# Designing a minibinder against the ribonuclease VapC

The target is the bacterial ribonuclease VapC, or possibly one domain of it: MAKFLLDSDVLIWLLRGRAETMRLVDRLHGGTHAALACSALSVLEVWTGVRPGEERRTEALMESLQVVPVDASIARRAAGLLVSRKRQRDPREWIDVLIAATCLELHLTLVTYNARDYPYPDISLYPTSVIS

The starting design is a 67-residue minibinder: MEELRREIRRLAREIERAVRRLSPEDREEVAGYKNAVLFPASSPRSERSARLAIEVAEEFLRELRRR

The site is mostly helical. On the target, Leu14, Leu15, Met22, Val25 and Leu61 form a hydrophobic patch, with loops around Gly17 and His33 nearby. A charged stretch carries Arg56, Arg57, Glu59 and Glu63. The binder meets this surface with its second and third helices and the loop between them.

All structures and binding effects here are computed, not measured in a laboratory. Each variant is built from and compared with the current lead, the best design up to that point.

## The third helix and the loop before it

What is the predicted effect on binding of changing the binder's Ser49 to Phe? Strongly negative. Ser49 rests against the target's Glu63, whereas the variant cannot be placed on the target with confidence. A bulky aromatic ring probably has no room here.

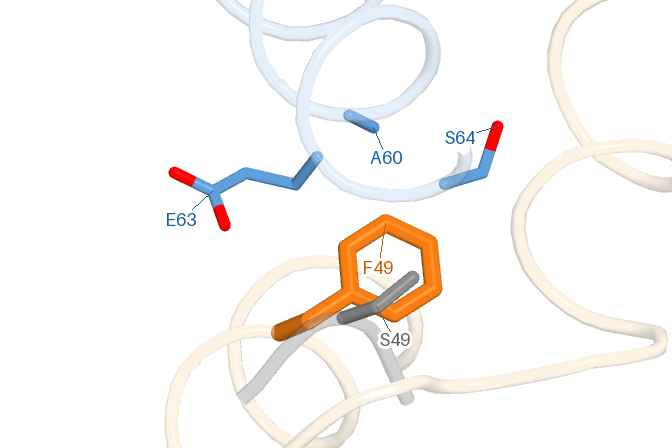
The binder's Ser49 to Phe is shown by the target's Ala60, Glu63 and Ser64, with the old side chain gray, the new one orange and target residues blue. Here and below, any dashes link polar atoms that lie close in one sampled model; some don't hold up in repeat predictions, and the text doesn't count them.

Is the target expected to be bound less tightly after Ser49 to Asn? Yes, less tightly, though the drop is smaller than with Phe. Again no reliable binding arrangement emerges. Asn is polar like Ser, which suggests that even modest extra size is a problem beside the target's Glu63.

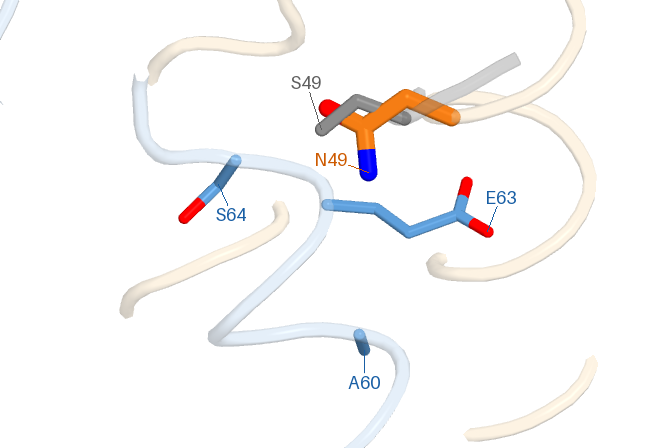
Ser49 to Asn is shown with the target's Ala60, Glu63 and Ser64.

How would Arg45 to Pro, in the binder's loop, change the modelled interaction? It likely wouldn't change it. Arg45 touches the target's Ser64 and Leu65, while Pro reaches only Ser64. Neither the charge nor the Leu65 contact seems essential. The starting design remains the current lead.

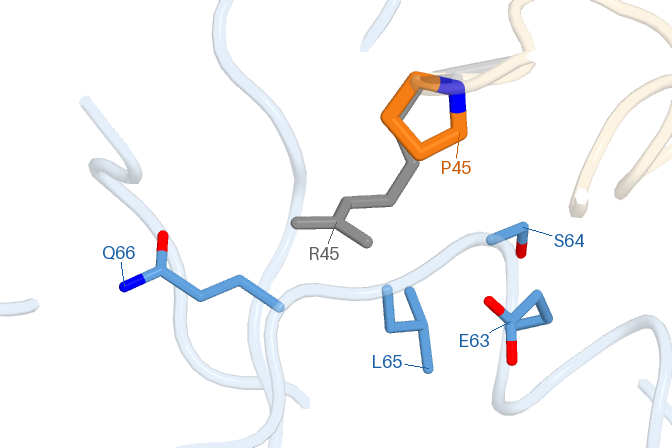
Arg45 to Pro is shown with the target's Glu63, Ser64, Leu65 and Gln66.

## Facing the target's Gly17 and His33 loops

What does Asn35 to Arg, in the binder's second helix, do to predicted binding? It improves it greatly. Arg keeps Asn's hydrogen bond to the backbone of the target's Gly17 and its contacts with Gly17 and Met22, and also reaches Ala19. Its length plausibly lets it cover more surface while still donating that bond.

Elsewhere, the binder's Ser43 gains a hydrogen bond to the target's His33 backbone and Arg45 meets the target's Gln66, while the binder's Glu59 loses a salt bridge to the target's Arg56. This variant becomes the current lead.

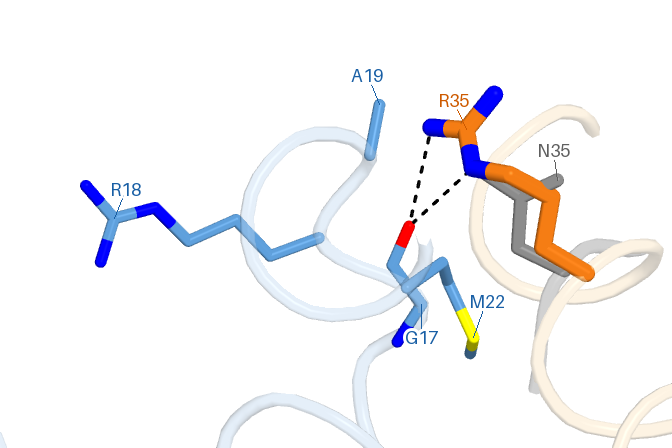
Asn35 to Arg is shown with the target's Gly17, Arg18, Ala19 and Met22.

Will the modelled grip be looser after Ser42 to Val, at the end of the same helix? Yes, looser. Ser42 hydrogen-bonds to the target's His33, and Val, with no hydroxyl, can only lean against it. The binder's Phe39 gains a backbone hydrogen bond to His33, but Ser43 loses its hold on that residue. The lost polar contacts probably explain the decline.

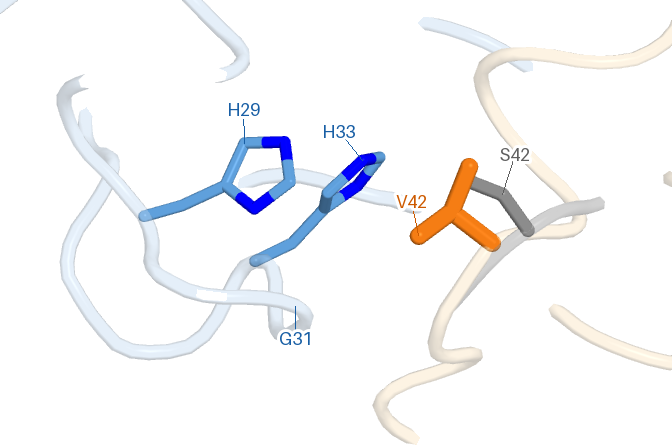
Ser42 to Val is shown with the target's His29, Gly31 and His33.

How would Ser43 to Ala, in the binder's loop, alter the predicted interaction? It would strengthen it. Ser43 touches the target's Thr32 and His33 and hydrogen-bonds to the His33 backbone. Ala keeps both neighbors, adds Gly31 and bonds to His33 backbone to backbone, so the smaller residue may let the loops settle closer.

The binder's Arg45 also trades the target's Gln66 for His33 and Ala34, and Val37 touches the target's Arg57. Ala43 joins Arg35 in the current lead.

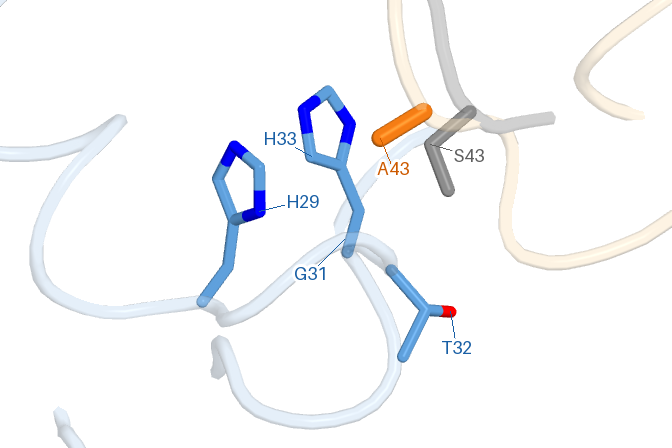
Ser43 to Ala is shown with the target's His29, Gly31, Thr32 and His33.

## Around the target's Arg56 and Arg57

What is the computed effect of Glu55 to Gln, in the third helix? Negative. Glu55 forms a salt bridge with the target's Arg56, which becomes a hydrogen bond with Gln. Since the two side chains are nearly the same shape, losing the charge is the likely cost.

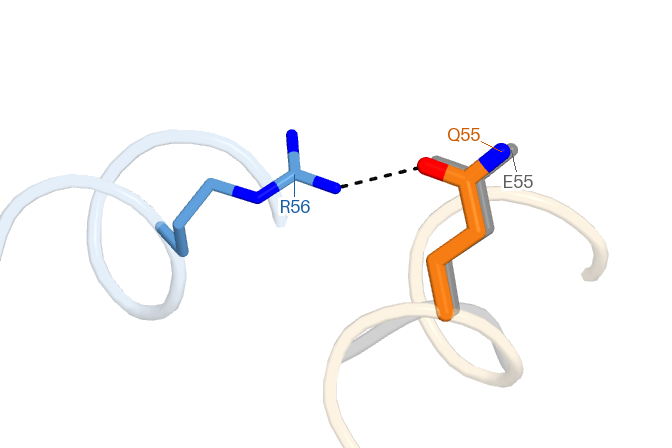
Glu55 to Gln is shown with the target's Arg56.

Is the target predicted to be held less tightly after Pro40 to Met, in the second helix? Yes, much less tightly. In the current lead, Pro40 touches the target's Ala60, and Met extends to Arg57 and Leu61 as well. However, the binder's Ala36 loses the target's Leu15, Val37 loses Arg57, and Arg45 loses Ala34. The long side chain may make its own contacts by displacing its neighbors.

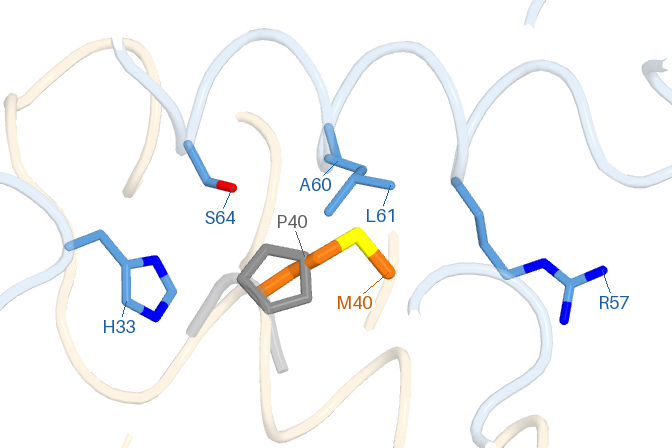
Pro40 to Met is shown with the target's Arg57, Ala60 and Leu61.

How would Tyr33 to Glu together with Pro40 to Ile, both in the second helix, change the modelled interaction? They would strengthen it. Tyr33 simply lies against the target's Arg57, while Glu keeps that contact and adds a salt bridge. Ile40 extends Pro's contact with Ala60 to Arg57 and Leu61, as Met does, but Ala36 stays on the target's Leu15.

The binder's Arg48 gains a salt bridge to the target's Glu59, while Val37 leaves the target's Arg57, and Arg45 and the Ala43 backbone bond let go of His33. Charge pairing and a more compact hydrophobic residue may both help, but neither change is tested alone. Both enter the current lead.

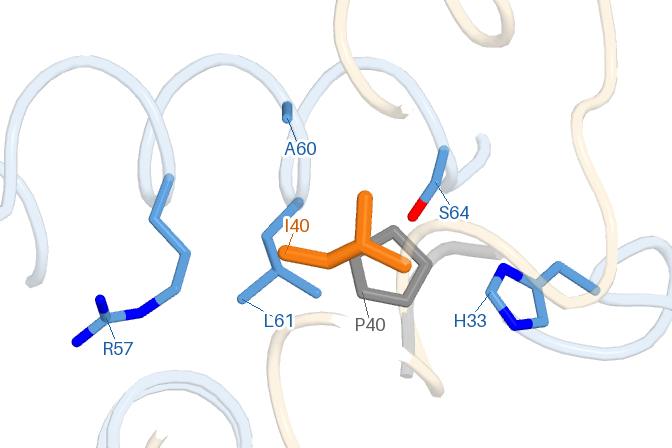
Pro40 to Ile is shown with the target's Arg57, Ala60 and Leu61.

## The hydrophobic patch and the charged stretch

What is the predicted effect of Arg35 to Leu combined with Ala36 to Met? Strongly negative. Arg35 bonds to the target's Gly17 backbone and Ala36 nestles against Leu15, but the variant finds no dependable placement. Leu's side chain cannot donate that hydrogen bond, and Met may crowd Leu15. Either or both could be responsible.

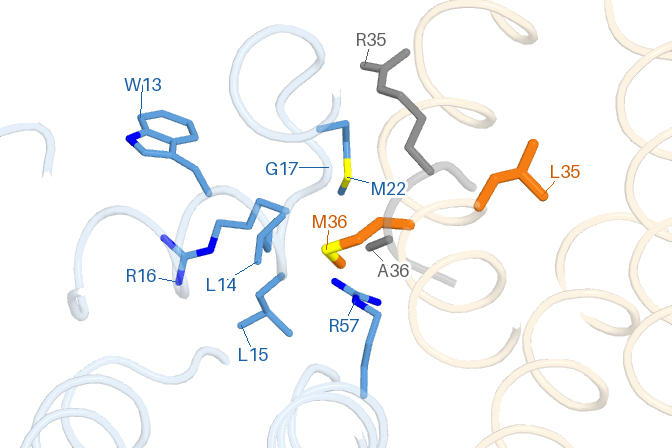
Arg35 to Leu and Ala36 to Met are overlaid on the earlier design's pose, near the target's Leu14, Leu15, Gly17 and Met22.

Should we expect weaker binding after Phe39 to Leu along with Glu55 to Asn? Yes, far weaker. Phe39, in the second helix, spans the target's Leu14, Met22, Val25, His33 and Leu61, whereas Glu55 now only grazes Arg56. The variant's position on the target is uncertain. Losing the ring seems the likelier cause, though the pair cannot settle that.

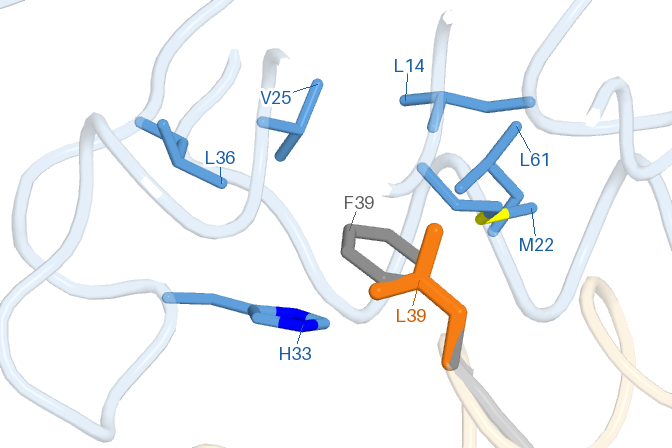
Phe39 to Leu is overlaid on the earlier design's pose, among the target's Leu14, Met22, Val25, His33 and Leu61.

How would Leu52 to Met, in the third helix, affect the computed interaction? It would likely leave it about the same. Both residues lie across the target's Glu59, Ala60 and Glu63, so flexible Met seems an adequate substitute. A salt bridge from the binder's Glu59 to the target's Arg56 appears, while that from Arg48 to the target's Glu59 disappears. The current lead keeps Leu.

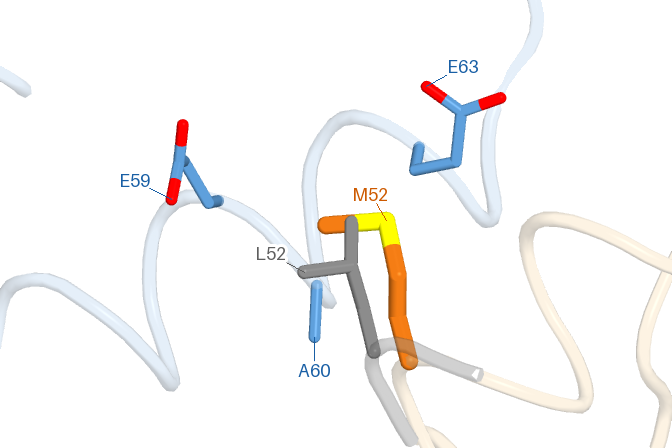
Leu52 to Met is shown with the target's Glu59, Ala60 and Glu63.

And what is the predicted effect of Leu52 to Ile? Negative. Ile keeps the target's Ala60 and Glu63 but misses Glu59. The binder's Arg48 also loses its salt bridge to that glutamate and Ile40 leaves the target's Arg57, although Ala43 regains its backbone bond to His33. Branching next to the backbone may deny Ile the reach that Leu and Met share.

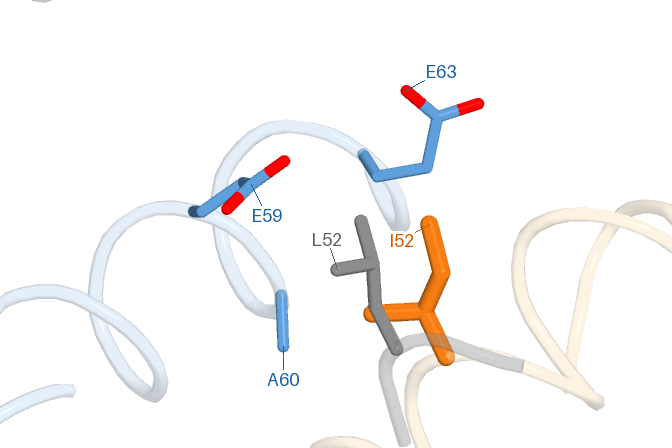
Leu52 to Ile is shown with the target's Glu59, Ala60 and Glu63.

Will the modelled hold be weaker after Phe39 to Ile alone? Yes, much weaker. Phe's broad contact with the hydrophobic patch gives way to a complex that cannot be modelled with confidence. Taken with the Leu39 variant, this suggests that hydrophobicity is not enough and the patch needs the ring's size and flat shape.

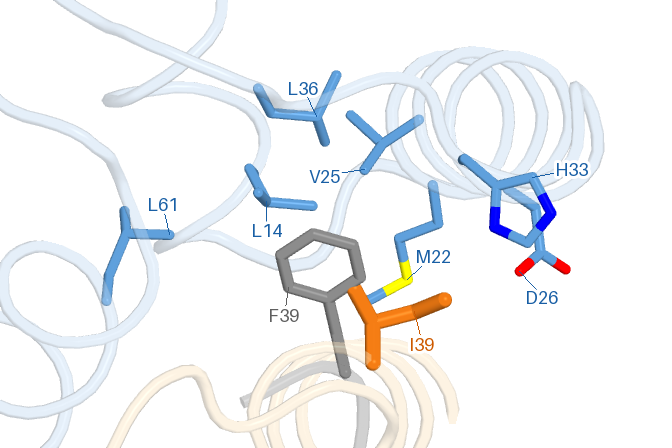
Phe39 to Ile is shown with the target's Leu14, Met22, Val25, His33 and Leu61.

How would Ala36 to Val change the predicted interaction? It would weaken it. Val keeps Ala's contact with the target's Leu15 and adds Met22, and the binder's Glu59 pairs with the target's Arg56, but Ile40 loses Arg57. These contacts do not clearly explain the drop. The space may be tight, or the helix may prefer Ala.

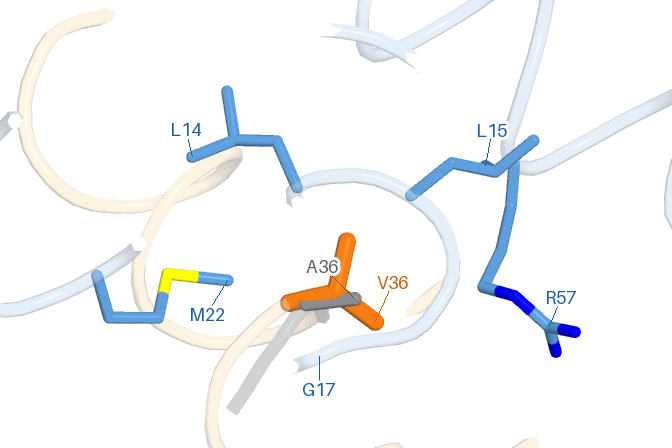
Ala36 to Val is shown with the target's Leu14, Leu15, Gly17 and Met22.

What is the computed effect of Ser49 to Asn, this time in the current lead? Negative. Asn retains Ser's contact with the target's Glu63, adds Ser64 and hydrogen-bonds to the Ala60 backbone. The added contacts do not account for the loss, but the result again fits a preference for a small residue.

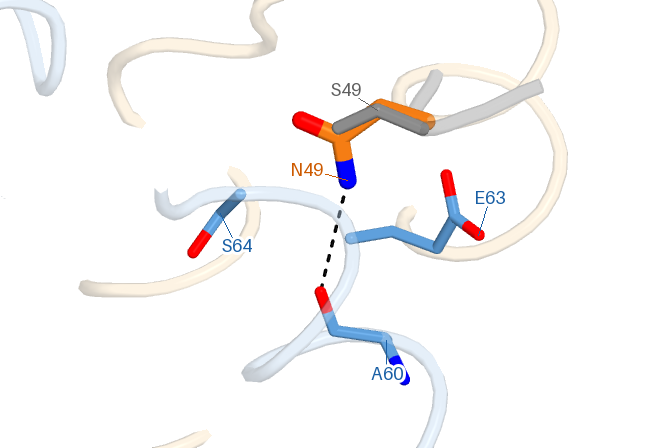
Ser49 to Asn in the current lead is shown with the target's Ala60, Glu63 and Ser64.

Is the target expected to be bound less tightly after Ser49 to Arg? Yes, far less tightly. Arg could in principle pair with the target's Glu63, which Ser only touches, yet no trustworthy complex results. As with Phe and Asn, size is the probable obstacle.

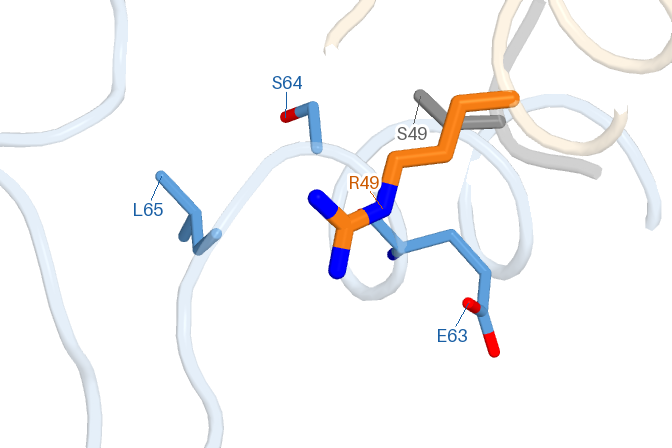
Ser49 to Arg is shown with the target's Glu63, Ser64 and Leu65.

## The whole interface

The best design carries Tyr33 to Glu, Asn35 to Arg, Pro40 to Ile and Ser43 to Ala. It is predicted to bind far better than the starting design, with a confidently modelled interface.

Its sequence is: MEELRREIRRLAREIERAVRRLSPEDREEVAGEKRAVLFIASAPRSERSARLAIEVAEEFLRELRRR

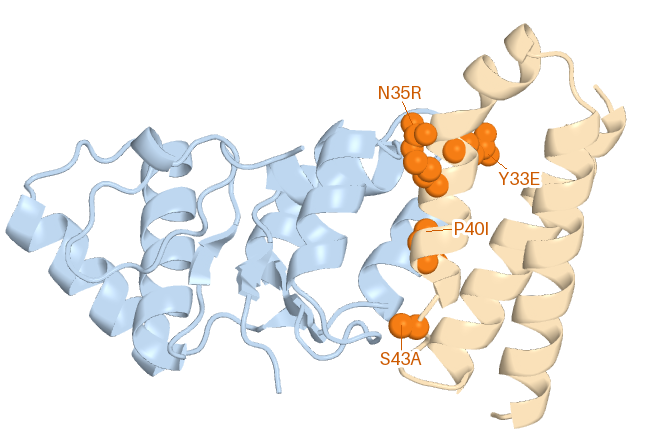
The final complex is shown with the target pale blue, the binder pale orange and the side chains that differ from the start as orange spheres.

So what does this target want from a binder? The predictions favor Phe39 on the hydrophobic patch, with Arg35 reaching the target's Gly17 backbone and Ala19. They favor small residues where the surfaces seem closest: Ala36 by the target's Leu15, Ser42 and Ala43 by His33, and Ser49 by Glu63.

Along the charged stretch, they favor Glu33 and Ile40 as a pair near the target's Arg57, Glu55 by Arg56, and Leu or Met at binder position 52. Arg48 pairs with the target's glutamates but is never varied, and position 45 tolerates Pro.

The predictions argue against enlarging binder positions 36 and 49, replacing the ring at 39 or the hydroxyl at 42, neutralizing 55, and placing Met at 40 or Ile at 52. Extra contacts at one residue are not enough to improve predicted binding, particularly when its neighbors lose theirs.